The target is a bacterial PHA accumulation regulator DNA-binding N-terminal domain-containing protein, possibly just one domain of it: MLEEKGTLPFGIERDGAVHRKYTLREQLVCDAIEVFDSDDAERAGKSDSFFGVCVMAQRLSVDGIPQEEITTALLMTMRQTDFNELAAADKRLEEKRRTFRGAAEAAAKAPDSVGEAGA

The starting binder is a 122-residue nanobody: QVQLQESGGGLVQPGGSLRLSCSASGSTSIIALMGWYRQALGKQRELVANISLRGRINYIDSVKGRFTISRDNAKNMVYLQMNSLKPEDTAVYFCNAYVIVFGGSAYALSYWGQGTQVTVSS

The predicted pose of the binder on its target:
Amino acid sequence: MLEEKGTLPFGIERDGAVHRKYTLREQLVCDAIEVFDSDDAERAGKSDSFFGVCVMAQRLSVDGIPQEEITTALLMTMRQTDFNELAAADKRLEEKRRTFRGAAEAAAKAPDSVGEAGA
Amino acid sequence: QVQLQESGGGLVQPGGSLRLSCSASGSTSIIALMGWYRQALGKQRELVANISLRGRINYIDSVKGRFTISRDNAKNMVYLQMNSLKPEDTAVYFCNAYVIVFGGSAYALSYWGQGTQVTVSS
């Protein structure tokens, strides 16, 4: 699974501590389905920007914050500078995905040497 | 391209029943959410009920206990059984679907039917 790690410029406050280290994973098919299986479904359907935040919340983890607290509501309260860092991380993930895809296409044209070719 | 086709509207007396149906055709994409909205004359369109691919259901308070939404995922159909109809249920009812489109990043597209008139009048 492709991931990007980084540090939020300001960070998220929880119980008097500020948490800045994050991991952003690649988007999975289930991330979009889960948004529409949630209380956010109607609003996400009406706003592409809000849908994007909902999907980001599924993909984000922050060291020191329980995953169940990384919600759409939490992301909606982030400083713009911190959210811009996540957007930049997402662009780096897209670039990694392109590089990974190029390497996978090159490998698919070559004979398998050993082991499983994947699922 | 998804096309939504509604049926089942009409004129009924208070206390009567109608069943709305909506079929989705034209795509093999994942339809993540289907539902019904209504718009009464001079009012904004409002959600009535929706149902997700996994079966999560929401109703607005004014229809709870009277309306039942259901979905057939294999046929891409959504239904709204409307019982104990009241004059305030009079509106144009629209089928709605949110379809997930996969590519670089997944996104959702919204599709709407043309609407079907429901009139509850004594």

Residues are numbered sequentially along each chain, without an antibody numbering scheme. The site is a largely helical stretch of the target, where hydrophobic Val29, Ala32, Ile33, Phe36 and Ala41 lie among acidic Glu34, Asp37, Asp39 and Glu42. The nanobody meets it with all three CDR loops, plus framework residues Tyr37 and Leu47. Every structure and effect described here is computed, and none has been checked by experiment.

The first variant, G55F in CDR2, is expected to make little difference. The binder's Gly55 only grazes the target's Asp37, and phenylalanine finds no lasting contact. The ring seems to have room but nothing to do, and the starting sequence remains the best design so far.

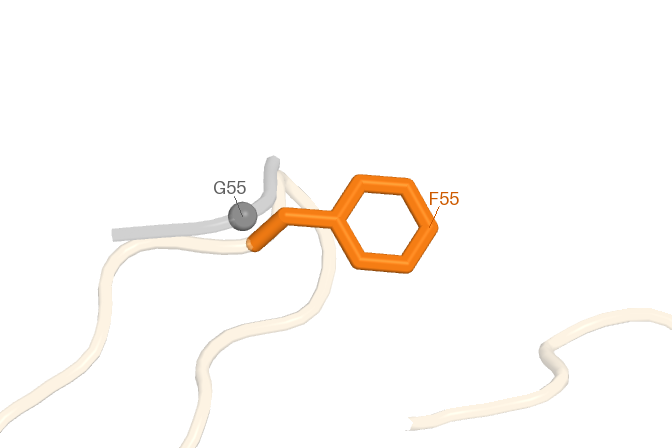
G55F, with no target residue near enough to draw; close-ups show old side chains in gray, new ones in orange and target residues in blue. In every panel, a dashed line is a polar contact in that particular model; only those that persist from model to model count as bonds in the text.

Pairing S52N with G104Q is expected to hurt. Ser52 in CDR2 sits against the target's Asp37 and hydrogen bonds to it, while Gly104 in CDR3 only brushes the target's Arg97. Asparagine can also donate a hydrogen bond, but its longer reach may not suit a spot that fits a small hydroxyl. The variant cannot be placed reliably on the target, so its new contacts are unknown.

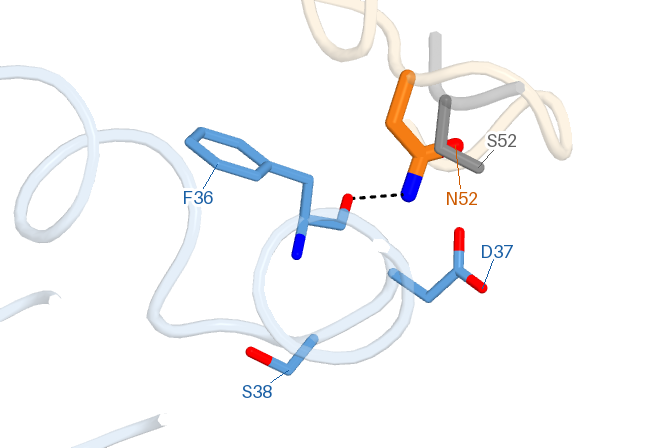
S52N beside the target's Phe36, Asp37 and Ser38.

S52N together with R56K is also expected to hurt. The binder's Arg56 lies along the target's Asp37 and Ser38 and forms a salt bridge with Asp39. Lysine keeps the charge but lacks arginine's flat, branched hydrogen-bonding group. Again the binding geometry is uncertain. S52N is common to both setbacks, which makes it a suspect, though it is never tried alone.

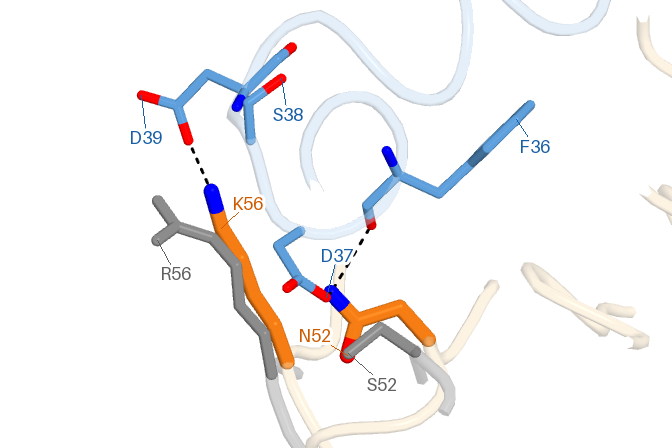
R56K and S52N near the target's Phe36, Asp37, Ser38 and Asp39.

The combination of L33Y and R56A is expected to hurt badly. Leu33 in CDR1 nestles against the target's Phe36 and Ala41, where tyrosine may be too bulky, and alanine at binder position 56 cannot make the salt bridge to Asp39. Either change could explain why no dependable complex emerges.

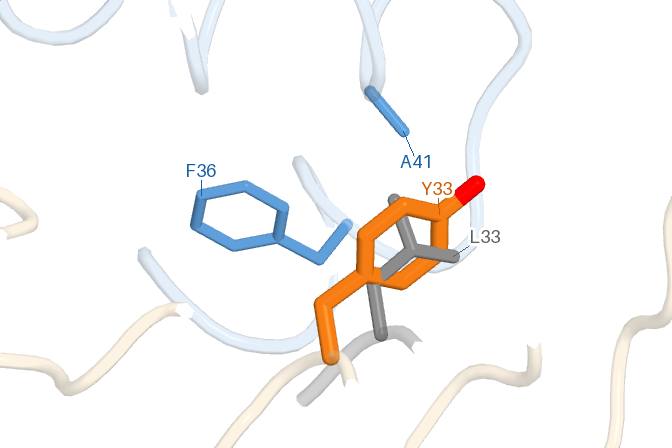
L33Y next to the target's Phe36 and Ala41.

With L33Q and R54S, the changes are again expected to hurt a great deal, and the nanobody's position becomes unclear. Glutamine brings a polar amide to leucine's hydrophobic spot. Arg54 in CDR2 forms a salt bridge with the target's Glu34 and leans on Asp37, and serine offers neither its charge nor its reach. The two effects cannot be separated here.

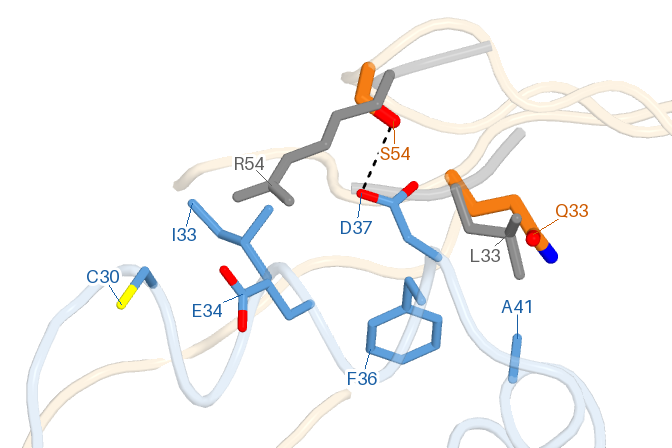
R54S and L33Q among the target's Ile33, Glu34, Phe36, Asp37 and Ala41.

R54L with F102P is expected to help. Leucine at binder position 54 gives up the salt bridge to Glu34, but stays against Asp37 and adds contact with the target's Ile33. In CDR3, Phe102 had rested on the target's Val29, whereas proline has no consistent partner. The binder's Leu33 also loses touch with Ala41, and its Tyr37 loses a hydrogen bond to Glu42.

Covering a hydrophobic side chain may be worth more than an exposed salt bridge, which has to compete with water. Proline might also steady its loop, so neither change can claim the credit alone. Both are carried forward in the new best design so far.

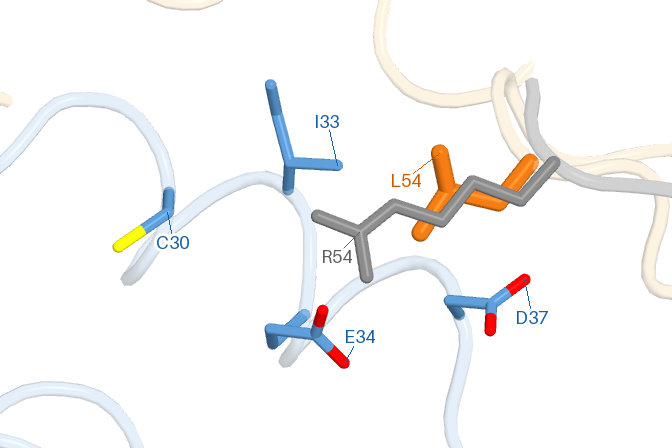
R54L with the target's Cys30, Ile33, Glu34 and Asp37.

On that background, Y98K alone is expected to hurt severely. Tyr98 in CDR3 lies against the target's Phe36 and Gly45, and with lysine there is no trustworthy bound arrangement. A positive charge might look attractive on such an acidic target, but this spot probably needs a broad ring to cover a phenylalanine and the backbone that glycine leaves exposed.

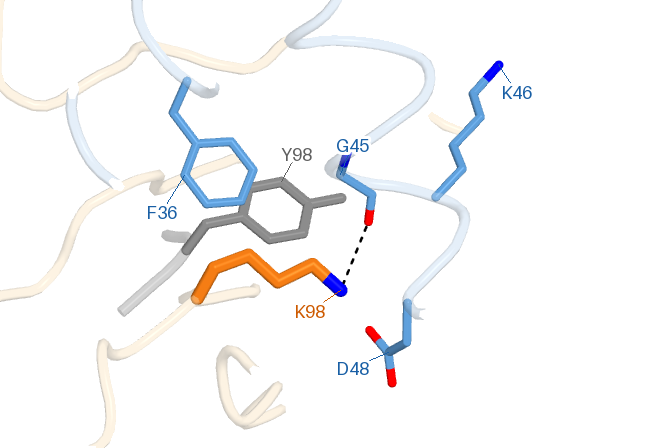
Y98K near the target's Phe36, Gly45, Lys46 and Asp48.

Another single change, L54G, is expected to hurt just as heavily. It removes the side chain that spans the target's Ile33 and Asp37, and the complex becomes poorly defined. Lost packing is the simplest inference, although glycine may also loosen CDR2.

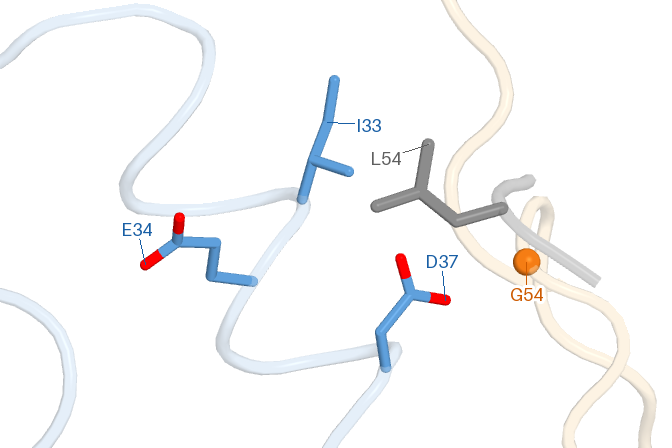
L54G opposite the target's Ile33, Glu34 and Asp37.

When L54G is joined by S105K, the pair is expected to hurt substantially. Ser105 in CDR3 has only glancing contact with the target's Gln27 and Glu94. Lysine could in principle pair with that glutamate, but no clear binding mode returns. Since L54G is so damaging by itself, this says little about the lysine.

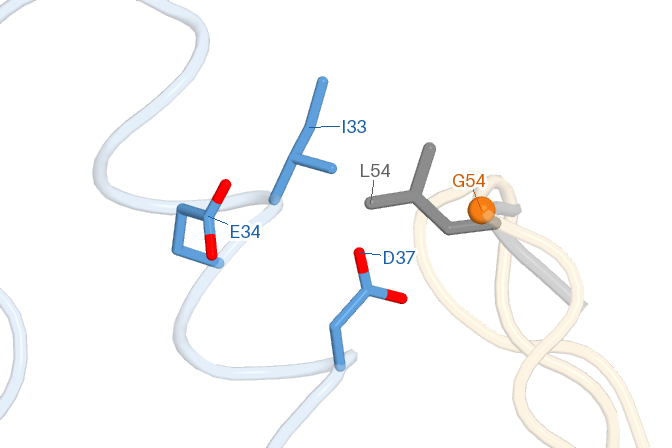
L54G with the target's Ile33, Glu34 and Asp37.

Changing CDR2 with L53Y and R56N is expected to hurt considerably. The binder's Leu53 just reaches the target's Ile33, while Arg56 runs along Asp37, Ser38 and Asp39. Short, neutral asparagine cannot replace the salt bridge to Asp39, and tyrosine may crowd the loop. Without a reliable structure, both remain possibilities.

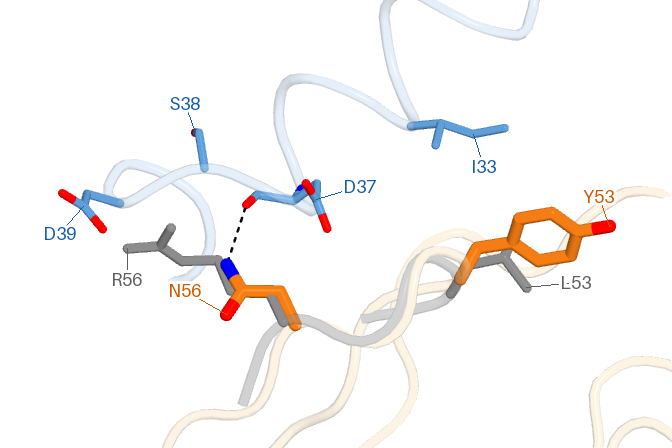
R56N and L53Y by the target's Ile33, Asp37, Ser38 and Asp39.

L33V plus L53S is expected to hurt sharply, leaving the docking uncertain. Valine is still hydrophobic, but may be too short to meet the target's Phe36 as Leu33 does. Serine takes away the nonpolar side chain of Leu53 at the edge of the target's Ile33. Together they plausibly leave too little cover for this hydrophobic patch.

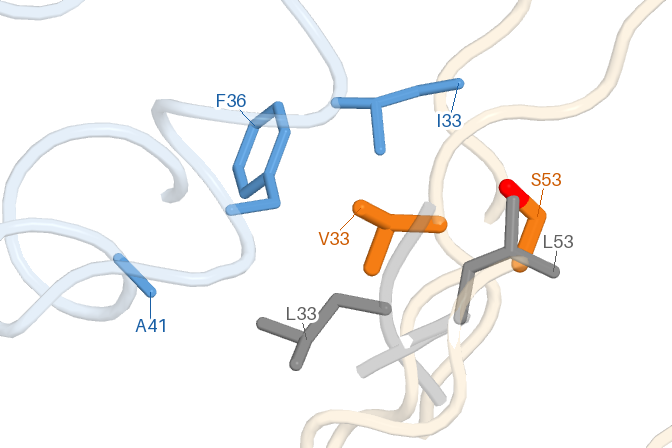
L33V and L53S facing the target's Ile33, Phe36 and Ala41.

Y98R is expected to hurt greatly. Arginine has a flat end that can stack on aromatic rings, yet it yields no convincing complex in place of the binder's Tyr98. With lysine faring the same way, the surface around the target's Phe36 and Gly45 appears to prefer an uncharged ring to a long, positive side chain.

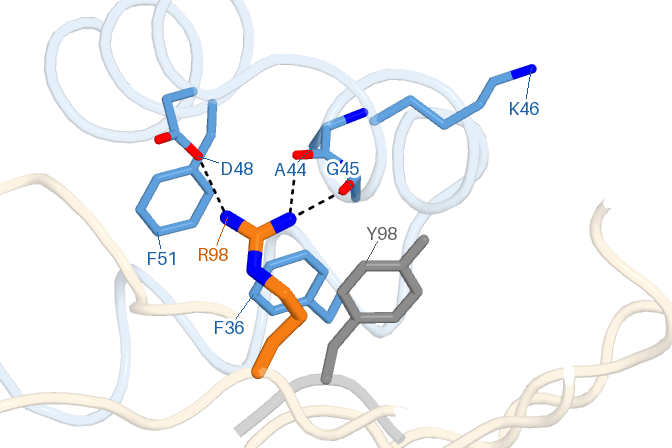
Y98R surrounded by the target's Phe36, Ala44, Gly45, Lys46, Asp48 and Phe51.

The next variant, L54F with Y107F, is expected to hurt a lot. Phenylalanine keeps binder position 54 hydrophobic, but its rigid ring may not fit against the target's Ile33 and Asp37 as leucine does. Tyr107 in CDR3, which only skims the target's Phe51, loses its hydroxyl. The modelled complex is too uncertain to show which matters.

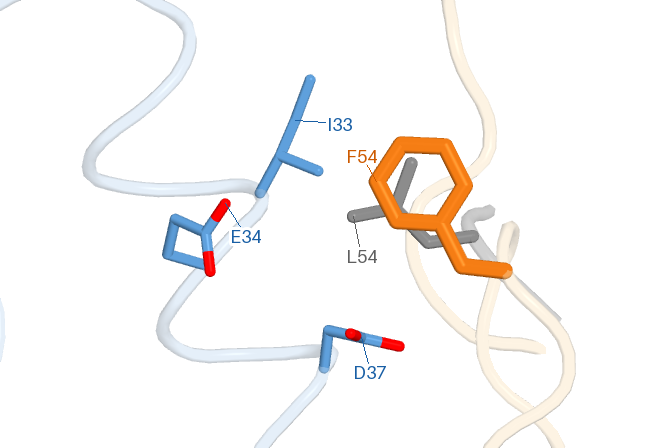
L54F alongside the target's Ile33, Glu34 and Asp37.

Combining L54F with R56P is likewise expected to hurt badly, and gives no settled placement. Proline removes the binder's salt bridge to Asp39 and constrains the CDR2 backbone. Both variants with Phe54 do poorly, which suggests that shape matters there as well as hydrophobicity, though each has a second change.

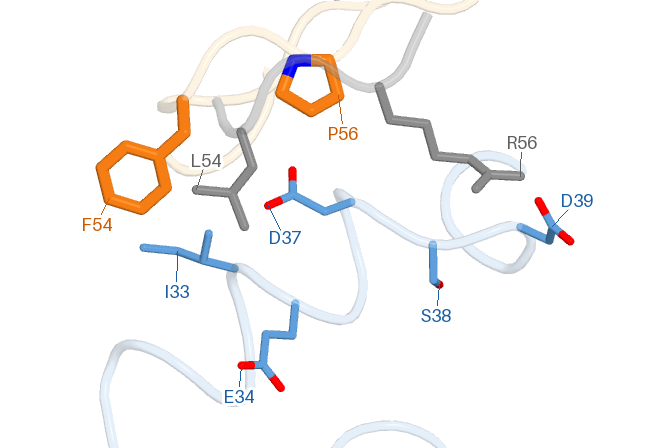
R56P and L54F near the target's Ile33, Glu34, Asp37, Ser38 and Asp39.

A108P, alone in CDR3, is expected to help. The binder's Ala108 touches the target's Phe36, and proline keeps that contact while also reaching Phe51. Proline rings sit well against aromatic faces, and the restricted backbone may hold the loop in a useful shape.

Other contacts shift too: the binder's Leu33 regains Ala41, Pro102 settles against Val29, and Arg56 gains a backbone hydrogen bond with Asp37. A108P joins R54L and F102P in the best design so far.

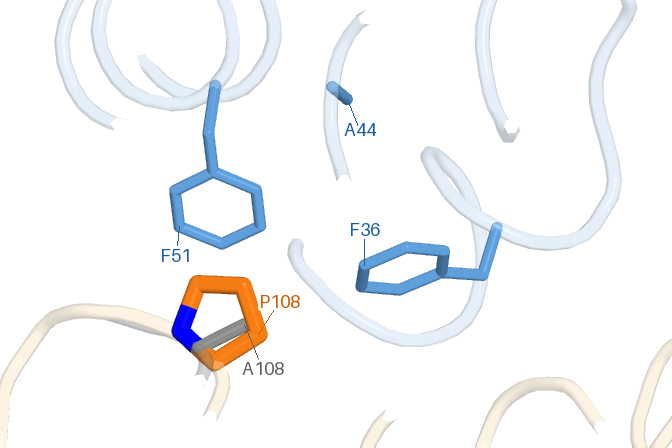
A108P with the target's Phe36, Ala44 and Phe51.

G104D and S110G together are expected to leave things about level. Neither CDR3 position has a persistent target contact beforehand. Asp104 now makes a salt bridge with the target's Arg101, while Gly110 stays out of contact. The binder's Tyr37 recovers its hydrogen bond to Glu42, and Ile100 gains Phe36 but loses Ile33. The new contacts from Pro102 to Val29 and the Arg56 backbone bond also disappear. Gains and losses seem to cancel, and the pair is not kept.

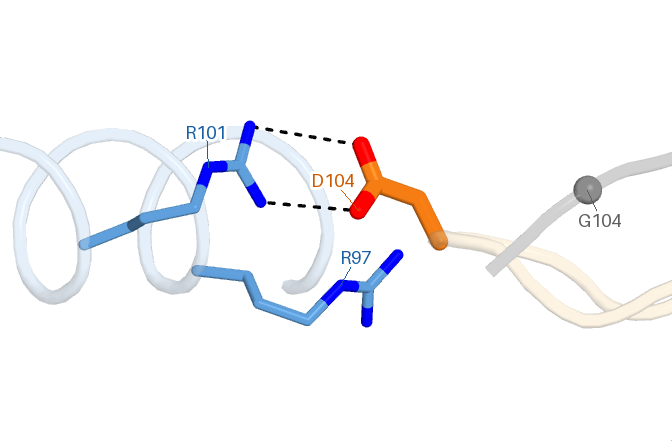
G104D near the target's Arg97 and Arg101, with the old binder laid onto the new pose.

N58Y with S110G is expected to help. Neither binder position 58, in CDR2, nor position 110 holds a steady contact with the target before or after, so direct contacts do not explain the gain. The hydrogen bond from the binder's Tyr37 to Glu42 returns, this time with no losses elsewhere. It appears in both variants containing S110G, hinting at an indirect effect, but neither change is isolated. Both enter the best design so far.

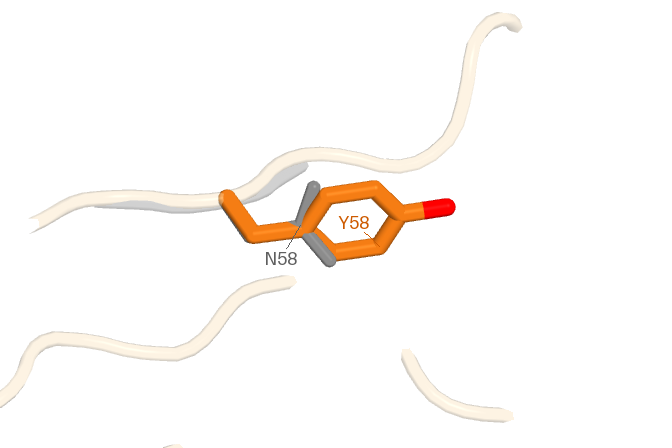
N58Y, with no target residue close enough to be drawn.

Introducing I30R and Y107H is expected to hurt severely. Ile30 in CDR1 rests on the target's Ile33, and the binder's Tyr107 by now lies against Asp48 and Phe51. Arginine brings a charge to a hydrophobic contact, and histidine offers a smaller, more polar ring. Either might account for the loss of a well-defined complex, and neither is kept.

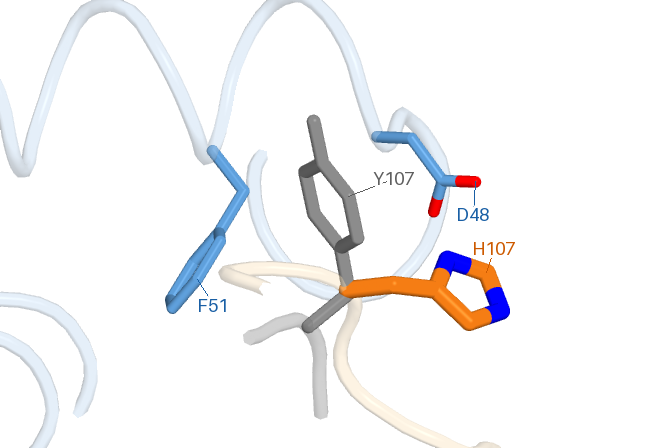
Y107H beside the target's Asp48 and Phe51.

The best design overall carries R54L, N58Y, F102P, A108P and S110G. It is predicted to be far better than the start, with moderate confidence in its interface: QVQLQESGGGLVQPGGSLRLSCSASGSTSIIALMGWYRQALGKQRELVANISLLGRIYYIDSVKGRFTISRDNAKNMVYLQMNSLKPEDTAVYFCNAYVIVPGGSAYPLGYWGQGTQVTVSS

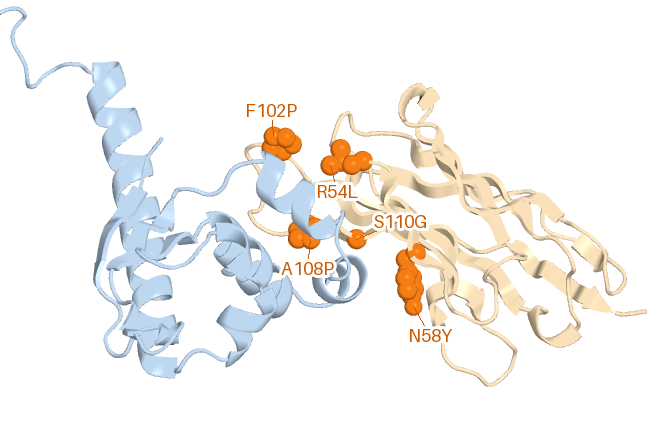
The whole final complex, with the target in pale blue, the binder in pale orange and side chains that differ from the start as orange spheres.

For this target, the predictions favor close-fitting, uncharged cover over Ile33, Phe36 and Phe51. The binder's Ile30, Leu53, Leu54 and Ile100 gather around the target's Ile33, while Ala32, Leu33, Tyr98 and Pro108 surround Phe36. Pro108 and Tyr107 extend the interface to Phe51, and Pro102 meets Val29. Single changes give the firmest evidence: an aromatic ring at binder position 98, a side chain such as leucine at 54, and proline at 108.

Around that core, the favored design keeps polar partners for the target's acids: a small hydroxyl at binder position 52 for Asp37, arginine at 56 for Asp39, and Tyr37 for Glu42. Support for Ser52 and Arg56, as for Leu33, comes from paired changes and is less certain. The predictions argue against positive charge at position 98 and glycine at 54, and more tentatively against a ring at 54 or resizing Leu33. Salt bridges alone are a poor guide here, since the design improves in a variant that gives one up and stays level in a variant that adds one.